# Nanobody design against Caldisphaera Gar1

An exposed phenylalanine sits on a strand of this site, among leucines and charged side chains. The target was the H/ACA RNA-protein complex protein Gar1 from Caldisphaera, possibly a single domain of it. All structures and outcomes here were computed, and none was measured at the bench.

Target sequence: MYNKKGEVLLPVPSNKKLELLGKPRNIIFNYILVNIENKGLKLKINSNVYDSKFNLIGKISDIIGNVNKPYAVVKLSKDKINMNDVFFVEVKRYWNRYHKR

Starting nanobody, numbered sequentially along the chain: QVQLQESGGGLVQAGGSLRLSCAASGNVDIRDAMGWYRQAPGKEREFVAAILSGGSTHYADSVKGRFTISRDNAKNTVYLQMNSLKPEDTAVYYCASISDAYWGQGTQVTVSS

Predicted starting complex, target first:
């Protein structure tokens, strides 16, 4: 599924952007633990999480672990998860979309 | 007028190298998270590599150590250097703006044994 430009951008608001979250570690009931592989990531509870094909898979529920090995806890909104995938998370876009150059 | 244009694909012998280029135009800011994906015949599109807003890089396990993503901000271009190519790397390779959840048209890479 895509628009006329091959985009599926409707779930991502214009004041947000996707950033790498990391690879899934394991699923526990309706939660998935995800390695936080993007240092400097500014995670917020309830931020949307997407799979590598940009489909919504859930929301950040918690951030756990130590400084050297942190994990995001994602409450899943879909049943099928590819454990060999990589996940992305919505973060705040500091500038509006005027930074076109 | 948002566009990602991949180039550099082609036929290469196993063990060989290719460098893919992705020229961005329009409103795409390659300083945001950018990536490469690939799709082999009969398979789903899969993540290959990302270069993040801070400049750090991440790779699928299958390509780690062999592929390198980079970018040249002055040229508004993202690269994928592919070394030690294997037949299983055969696929259409897509450049993507991860930040905007958007990908290009793809370039074919075929690795023969």
């Amino acid at each position: 599924m895509y628009n006329k430009k091959g985009e599926v951008l409707l779930p991502v608001p214009s004041n947000k952007k996707l950033e790498l979250l990391g690879k899934p570690r394991n699923i526990i009931f309706n939660y998935i633990l995800v390695n936080i592989e993007n240092k400097g990531l500014k995670l917020k509870i309830n931020s949307n999480v997407y799979d590598s094909k940009f489909n919504l898979i859930g929301k950040i529920s918690d951030i756990i672990g130590n400084v050297n090995k942190p994990y995001a806890v994602v409450k899943l909104s879909k049943d099928k998860i590819n454990m060999n995938d990589v996940f992305f998370v919505e973060v705040k876009r500091y500038w509006n979309r005027y930074h076109k150059r | 007028q948002v566009q990602l244009q991949e180039s550099g694909g082609g036929l290469v012998q196993a063990g060989g190298s290719l460098r893919l280029s992705c020229a961005a135009s329009g409103n795409v800011d390659i300083r945001d998270a950018m990536g490469w994906y690939r799709q082999a015949p009969g398979k789903e599109r899969e993540f290959v590599a990302a270069i993040l807003s801070g400049g750090s890089t991440h790779y699928a396990d299958s390509v780690k150590g062999r592929f390198t993503i980079s970018r040249d901000n002055a040229k508004n271009t993202v690269y994928l250097q592919m070394n030690s190519l294997k037949p299983e790397d055969t696929a259409v390779y897509y450049c993507a703006s991860i930040s905007d959840a958007y990908w290009g048209q793809g370039t074919q890479v075929t690795v023969s044994s």

The starting design was the first baseline. Its framework lay against target residues S52, K53, F54, V86 and F88, while its CDR loops met the K17 to L20 strand, N38 and R93. All mutations were in the binder.

## 1. Y102->M

Y102->M left predicted binding about the same, and the baseline stood. The CDR3 tyrosine had only grazed target L9 and F54, and methionine still brushed F54, so little was apparently at stake.

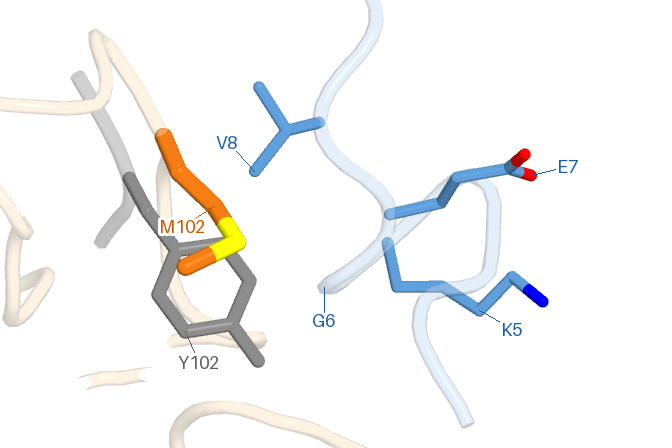
Y102->M near target K5, G6, E7 and V8, with the old side chain gray, the new one orange and target residues blue. Here and below, any dashes link polar atoms that lie close in one sampled model; some don't hold up in repeat predictions, and the text doesn't count them.

## 2. D32->Y/H58->V/D100->Y

Predicted binding was much weaker with D32->Y/H58->V/D100->Y, and no reliable complex emerged. Binder D32 had formed salt bridges with target K17 and R93, D100 had paired with R93, and H58 had rested on L20. Removing both negative charges was a plausible cause, though untested separately.

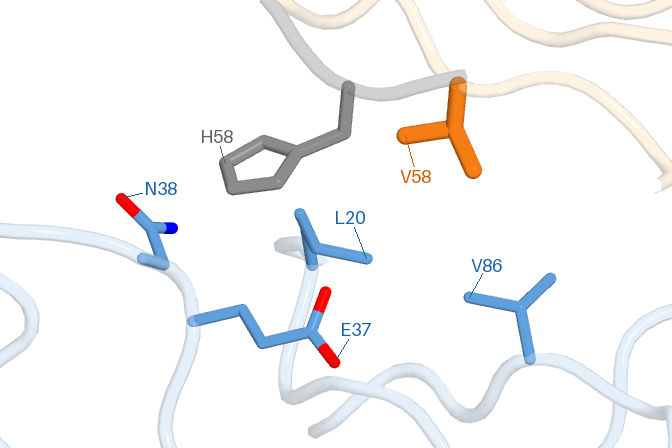
H58->V with target L20, E37, N38 and V86.

## 3. S53->L

S53->L weakened predicted binding. The CDR2 serine had hydrogen-bonded to target E19, which a leucine side chain cannot do. Leucine instead lay against target R101 and made a backbone hydrogen bond to it, while binder D100 switched partners from R93 to K17. The new contacts apparently did not repay the losses.

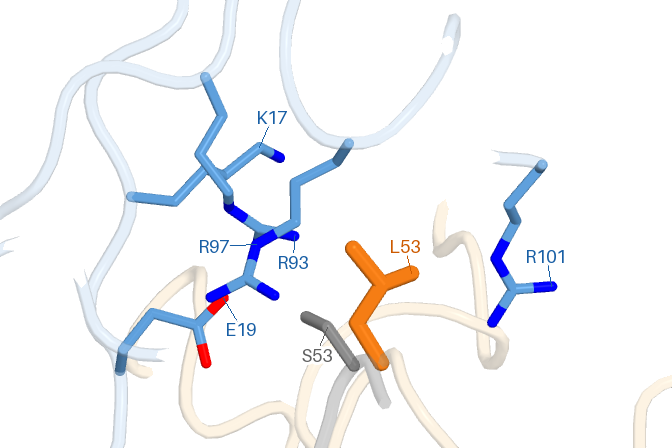
S53->L with target K17, E19, R93 and R101.

## 4. G26->L/D29->E/I98->A

With G26->L/D29->E/I98->A, predicted binding fell sharply and the binder's placement became uncertain. CDR1 residues G26 and D29 had no lasting contacts, whereas I98 in CDR3 had covered target F88. Alanine may have been too short to reach that ring.

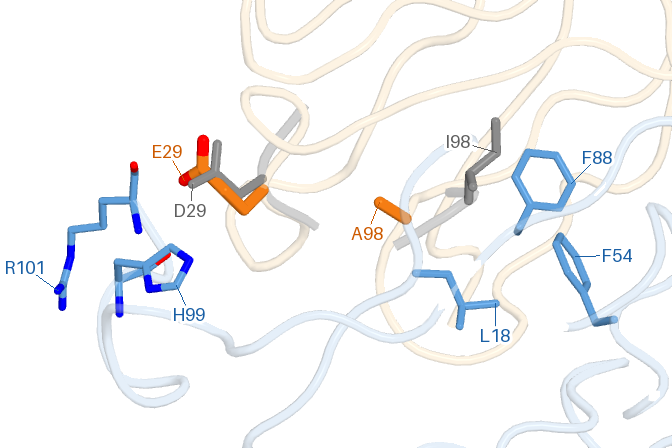
I98->A and D29->E overlaid on the earlier pose, with target F54, F88 and R101.

## 5. G26->Y/S99->E/Y102->R

G26->Y/S99->E/Y102->R gave far weaker predicted binding and no dependable model. Of the three residues, only S99 had been closely engaged: it nestled against target K17 and hydrogen-bonded to the L18 backbone, partly through its own backbone. Glutamate may have crowded this close approach.

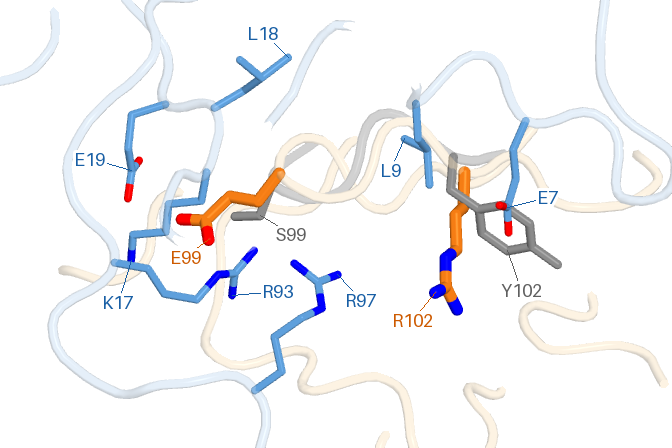
S99->E and Y102->R overlaid on the earlier pose, with target E7, K17 and L18.

## 6. N27->G/A33->V/S99->N

Predicted binding dropped steeply for N27->G/A33->V/S99->N, leaving the complex unresolved. Binder N27 had no stable contact, and A33 had skimmed target L18 and E19. Both A33 and S99 grew beside the same strand, so crowding was possible at either.

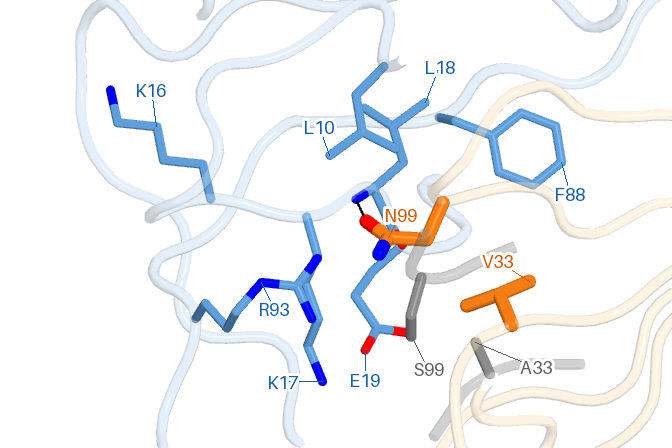
S99->N and A33->V with target K17, L18 and E19.

## 7. D29->R/D32->R/I98->V

D29->R/D32->R/I98->V greatly weakened predicted binding, with no convincing docking. Arginine at 32 put positive charge where aspartate had paired with target K17 and R93, probably causing repulsion. The second arginine or the shorter side chain over target F88 could also have contributed.

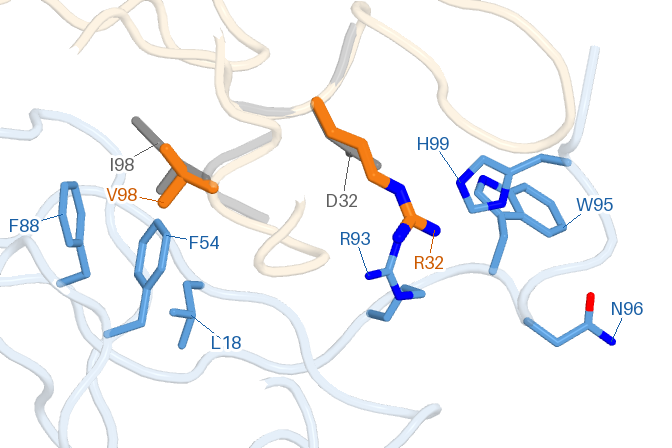
D32->R and I98->V overlaid on the earlier pose, with target F54, F88 and R93.

## 8. N27->D/S53->N/A101->G

For N27->D/S53->N/A101->G, predicted binding was much weaker and the orientation unclear. The variant replaced the serine that bonded to target E19 and removed the methyl group that touched L9 and F54. Glycine may also have loosened CDR3.

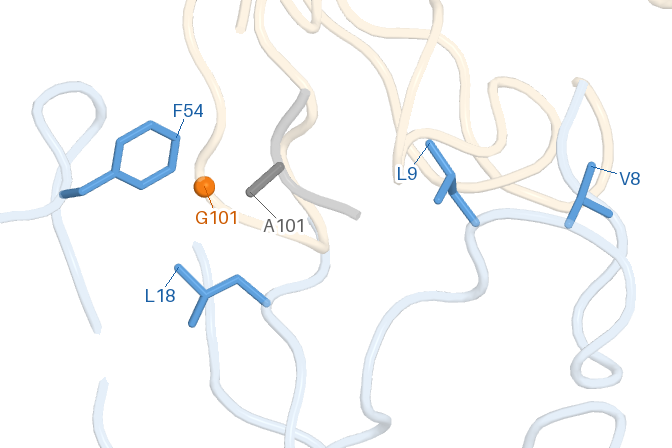
A101->G with target V8, L9, L18 and F54.

## 9. S99->H

S99->H alone made predicted binding far weaker, and the model found no settled arrangement. Serine had fitted against target K17 and the L18 backbone. A lack of room there would explain this result and fit the earlier glutamate and asparagine variants.

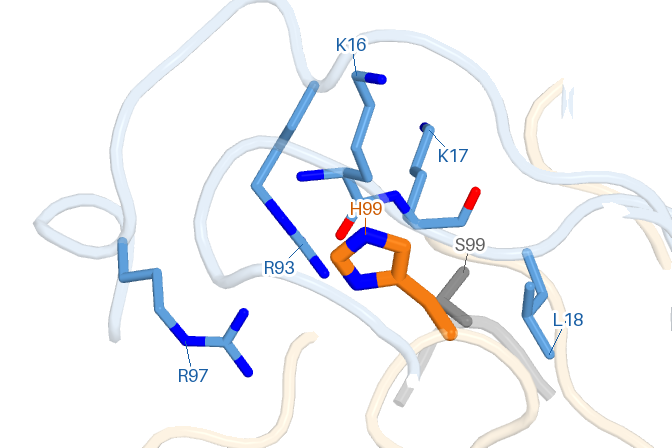
S99->H overlaid on the earlier pose, with target K16, K17 and L18.

## 10. I98->P/D100->F/Y102->F

A large loss of predicted binding followed I98->P/D100->F/Y102->F, with no trustworthy structure. Phenylalanine at 100 could not form the salt bridge to target R93. Proline replaced the side chain on target F88 and may have bent the backbone next to binder S99.

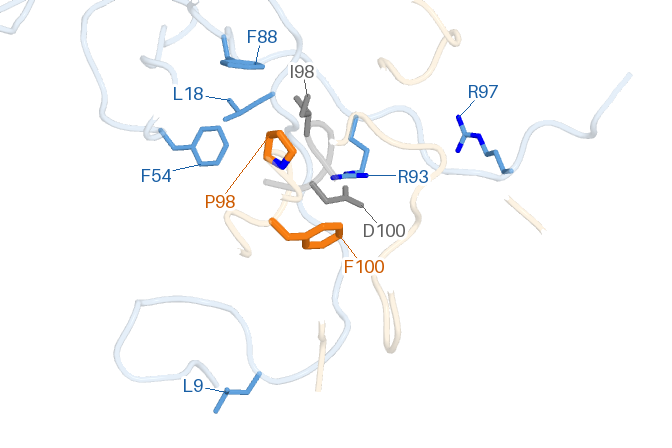
I98->P and D100->F with target F54, F88 and R93.

## 11. H58->N

Predicted binding was essentially unchanged by H58->N, which was not carried forward. Asparagine kept this CDR2 position's contact with target L20 and added a hydrogen bond to E37. That bond brought no clear gain, perhaps because exposed polar groups bond just as readily to water.

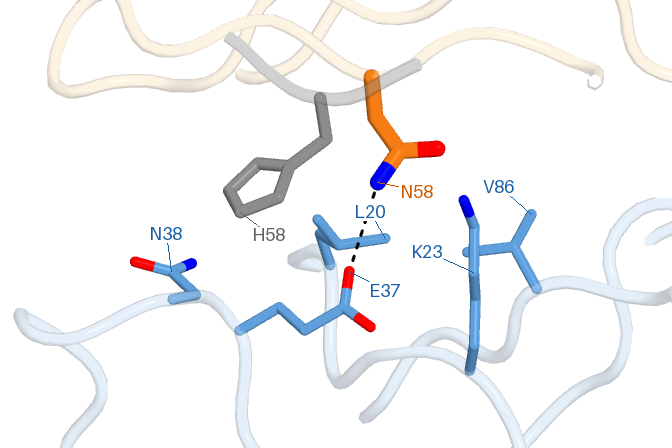
H58->N with target L20, E37, N38 and V86.

## 12. A33->E/S53->N/S99->H

A33->E/S53->N/S99->H left predicted binding much weaker and the complex poorly defined. Histidine at 99 had done as much by itself, so little could be learned about the others. Glutamate at 33 might also have repelled target E19.

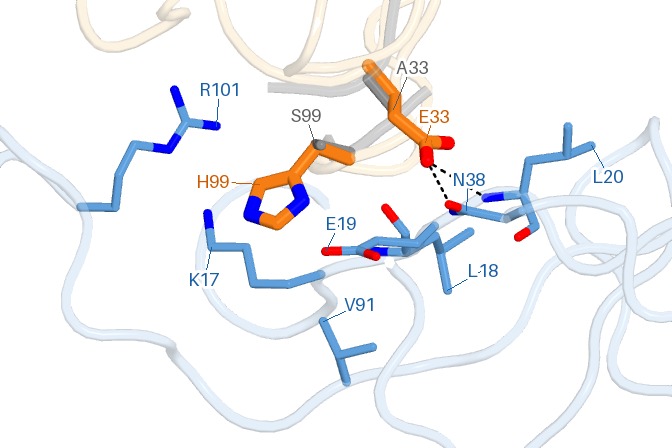
S99->H and A33->E with target K17, L18, E19 and L20.

## 13. I98->L/D100->Y/Y102->L

Predicted binding declined heavily with I98->L/D100->Y/Y102->L, and no credible fit was found. Leucine kept position 98 hydrophobic but changed the shape offered to target F88. Tyrosine again removed the charge that paired with target R93, and either change could have mattered.

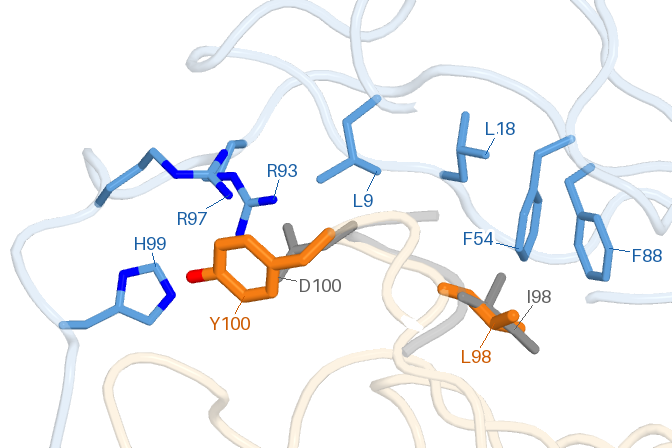
I98->L and D100->Y overlaid on the earlier pose, with target F54, F88 and R93.

## 14. D32->G/S97->E/Y102->H

D32->G/S97->E/Y102->H also produced far weaker predicted binding, without a reliable placement. Glycine removed the carboxylate that bridged target K17 and R93. Glutamate put a charge where binder S97 had grazed the hydrophobic target F54, another possible cost.

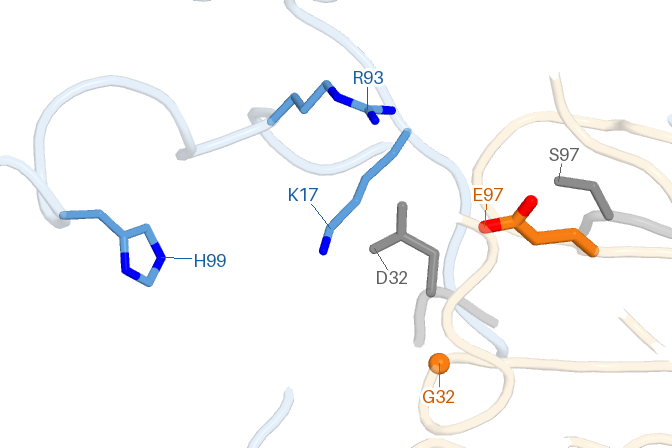
D32->G and S97->E with target K17, R93 and H99.

## 15. V28->I/I30->V/L52->I

V28->I/I30->V/L52->I made predicted binding much stronger and became the baseline. Neither CDR1 position held a steady contact before or after, and I52 in CDR2 met target L20 and N38 as leucine had.

Elsewhere, binder D29 gained a salt bridge with target R101, although binder R31 also came near that like charge. Binder S53 added a backbone hydrogen bond to E19, while Y37 and E44 lost their packing on target F54 and K53, respectively. The loops may have settled differently, but no single mutation could be credited.

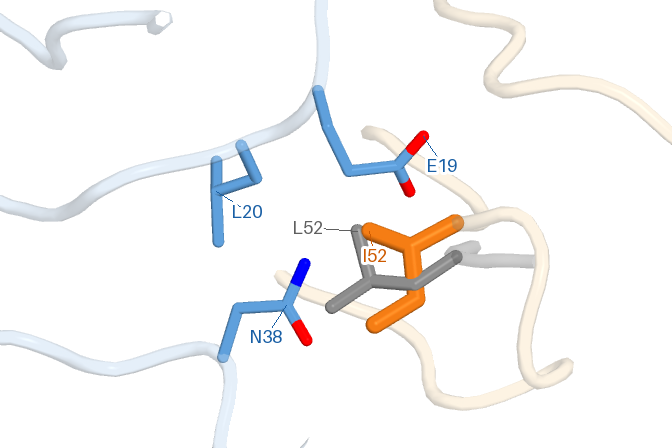
L52->I with target E19, L20 and N38.

## 16. A101->Q

A101->Q made little difference to predicted binding and was not kept. Glutamine retained alanine's contact with target F54 and reached L18. The binder shifted, and its N27 hydrogen-bonded to the backbone of target P11. This CDR3 position seemed to accept a longer side chain without benefiting.

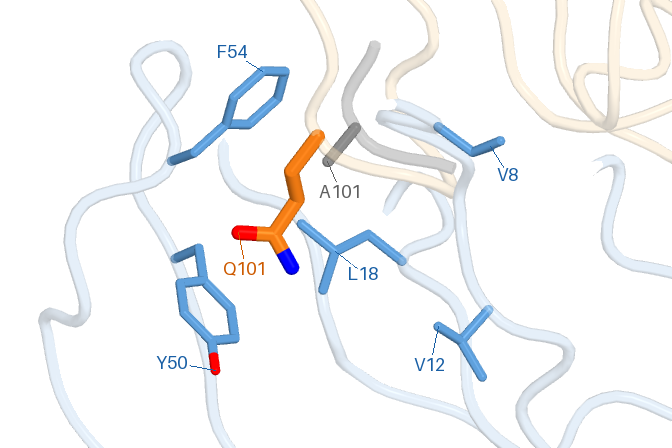
A101->Q with target V12, L18, Y50 and F54.

## 17. D32->Y/I52->V/I98->F

With D32->Y/I52->V/I98->F, predicted binding was far weaker and the docking uncertain. Tyrosine gave up the salt bridges to target K17 and R93, and phenylalanine may have been too bulky where isoleucine had met F54 and F88. The effect of valine beside target L20 could not be separated.

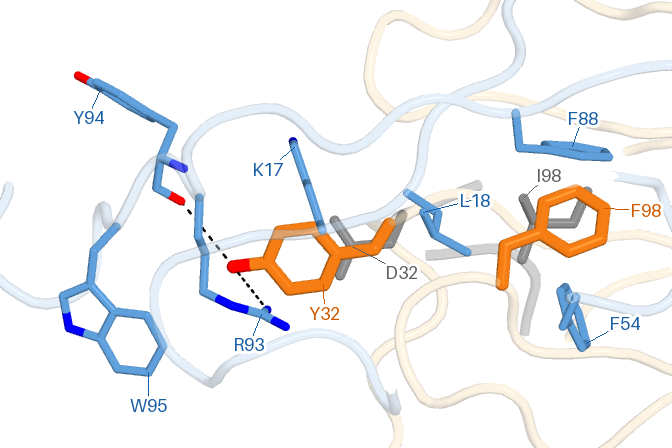
D32->Y and I98->F with target K17, F54, F88 and R93.

## 18. H58->N/D100->E/Y102->W

Predicted binding was weaker for H58->N/D100->E/Y102->W. Binder N58 again touched target L20 and bonded to E37, and E100 preserved the R93 salt bridge. In this baseline Y102 had lain along target G6, E7 and V8, whereas tryptophan met Y2, and the binder moved. That rearrangement may have been costly, but the contacts did not single out a cause.

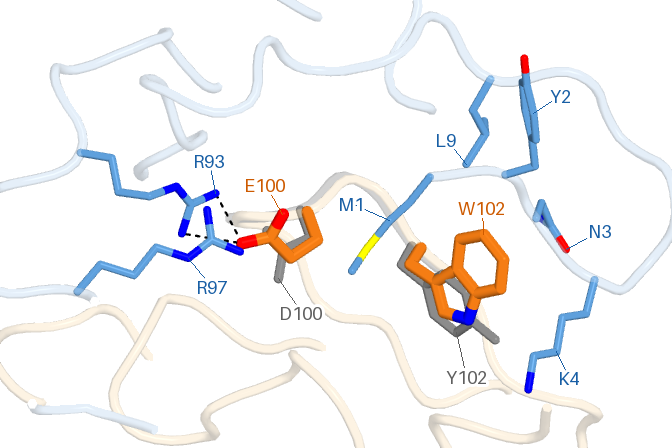
Y102->W and D100->E with target Y2, L9 and R93.

## 19. I52->A

I52->A strengthened predicted binding greatly and became the baseline. Alanine kept the contact with target L20 but gave up N38. As the binder shifted, its S56 took over the N38 contact, A33 settled against E19 and F47 against F88.

Binder D29 lost its salt bridge to target R101, and S53 lost a hydrogen bond to K17, but the like-charge approach of R31 to R101 also disappeared. The smaller side chain probably let neighbouring residues sit closer to the target.

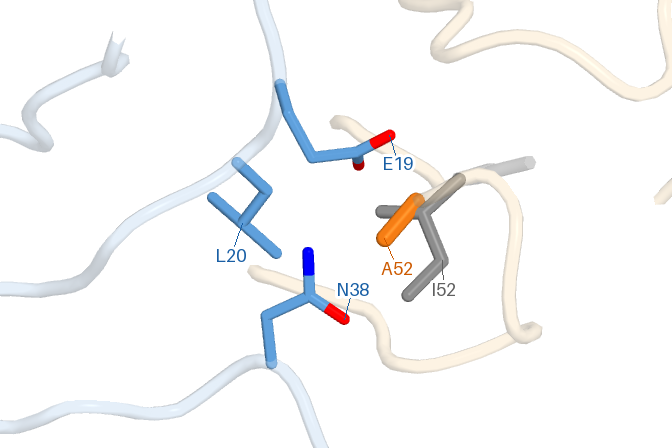
I52->A with target E19, L20 and N38.

## Final design and target preferences

The best design carried V28->I/I30->V/L52->A. Its modelled interface was confident, and its predicted binding was much stronger than at the start.

Final sequence: QVQLQESGGGLVQAGGSLRLSCAASGNIDVRDAMGWYRQAPGKEREFVAAIASGGSTHYADSVKGRFTISRDNAKNTVYLQMNSLKPEDTAVYYCASISDAYWGQGTQVTVSS

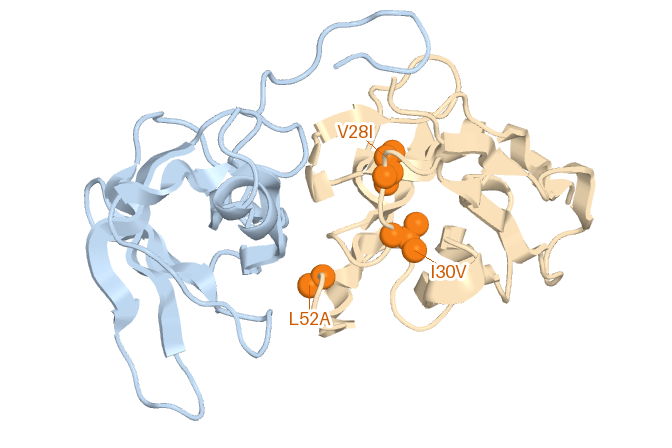
The final complex, with the target pale blue, the binder pale orange and side chains that differ from the start as orange spheres.

The predictions favored small binder residues along the target's K17 to L20 strand. Alanine at 52 rested on L20, S53 hydrogen-bonded to E19, and S99 paired backbones with L18. Single mutations supported all three choices, arguing against isoleucine at 52, leucine at 53 and histidine at 99. Nearby, binder S56 and H58 engaged the target's E37 to K39 loop.

They also favored acidic side chains facing the target's positive charges, with binder D32 at K17, D100 at R93 and E44 at K53. Hydrophobic groups covered the target's aromatics: binder I98 and F47 on F88, and Y37, A101 and W103 on F54. Every variant that changed D32, D100 or I98 had weaker predicted binding, though each carried other mutations, and the framework residues were never varied.

The main things to avoid, by these predictions, were bulk against the strand and loss of the acidic contacts. Added contacts at binder positions 58 and 101 brought no clear benefit.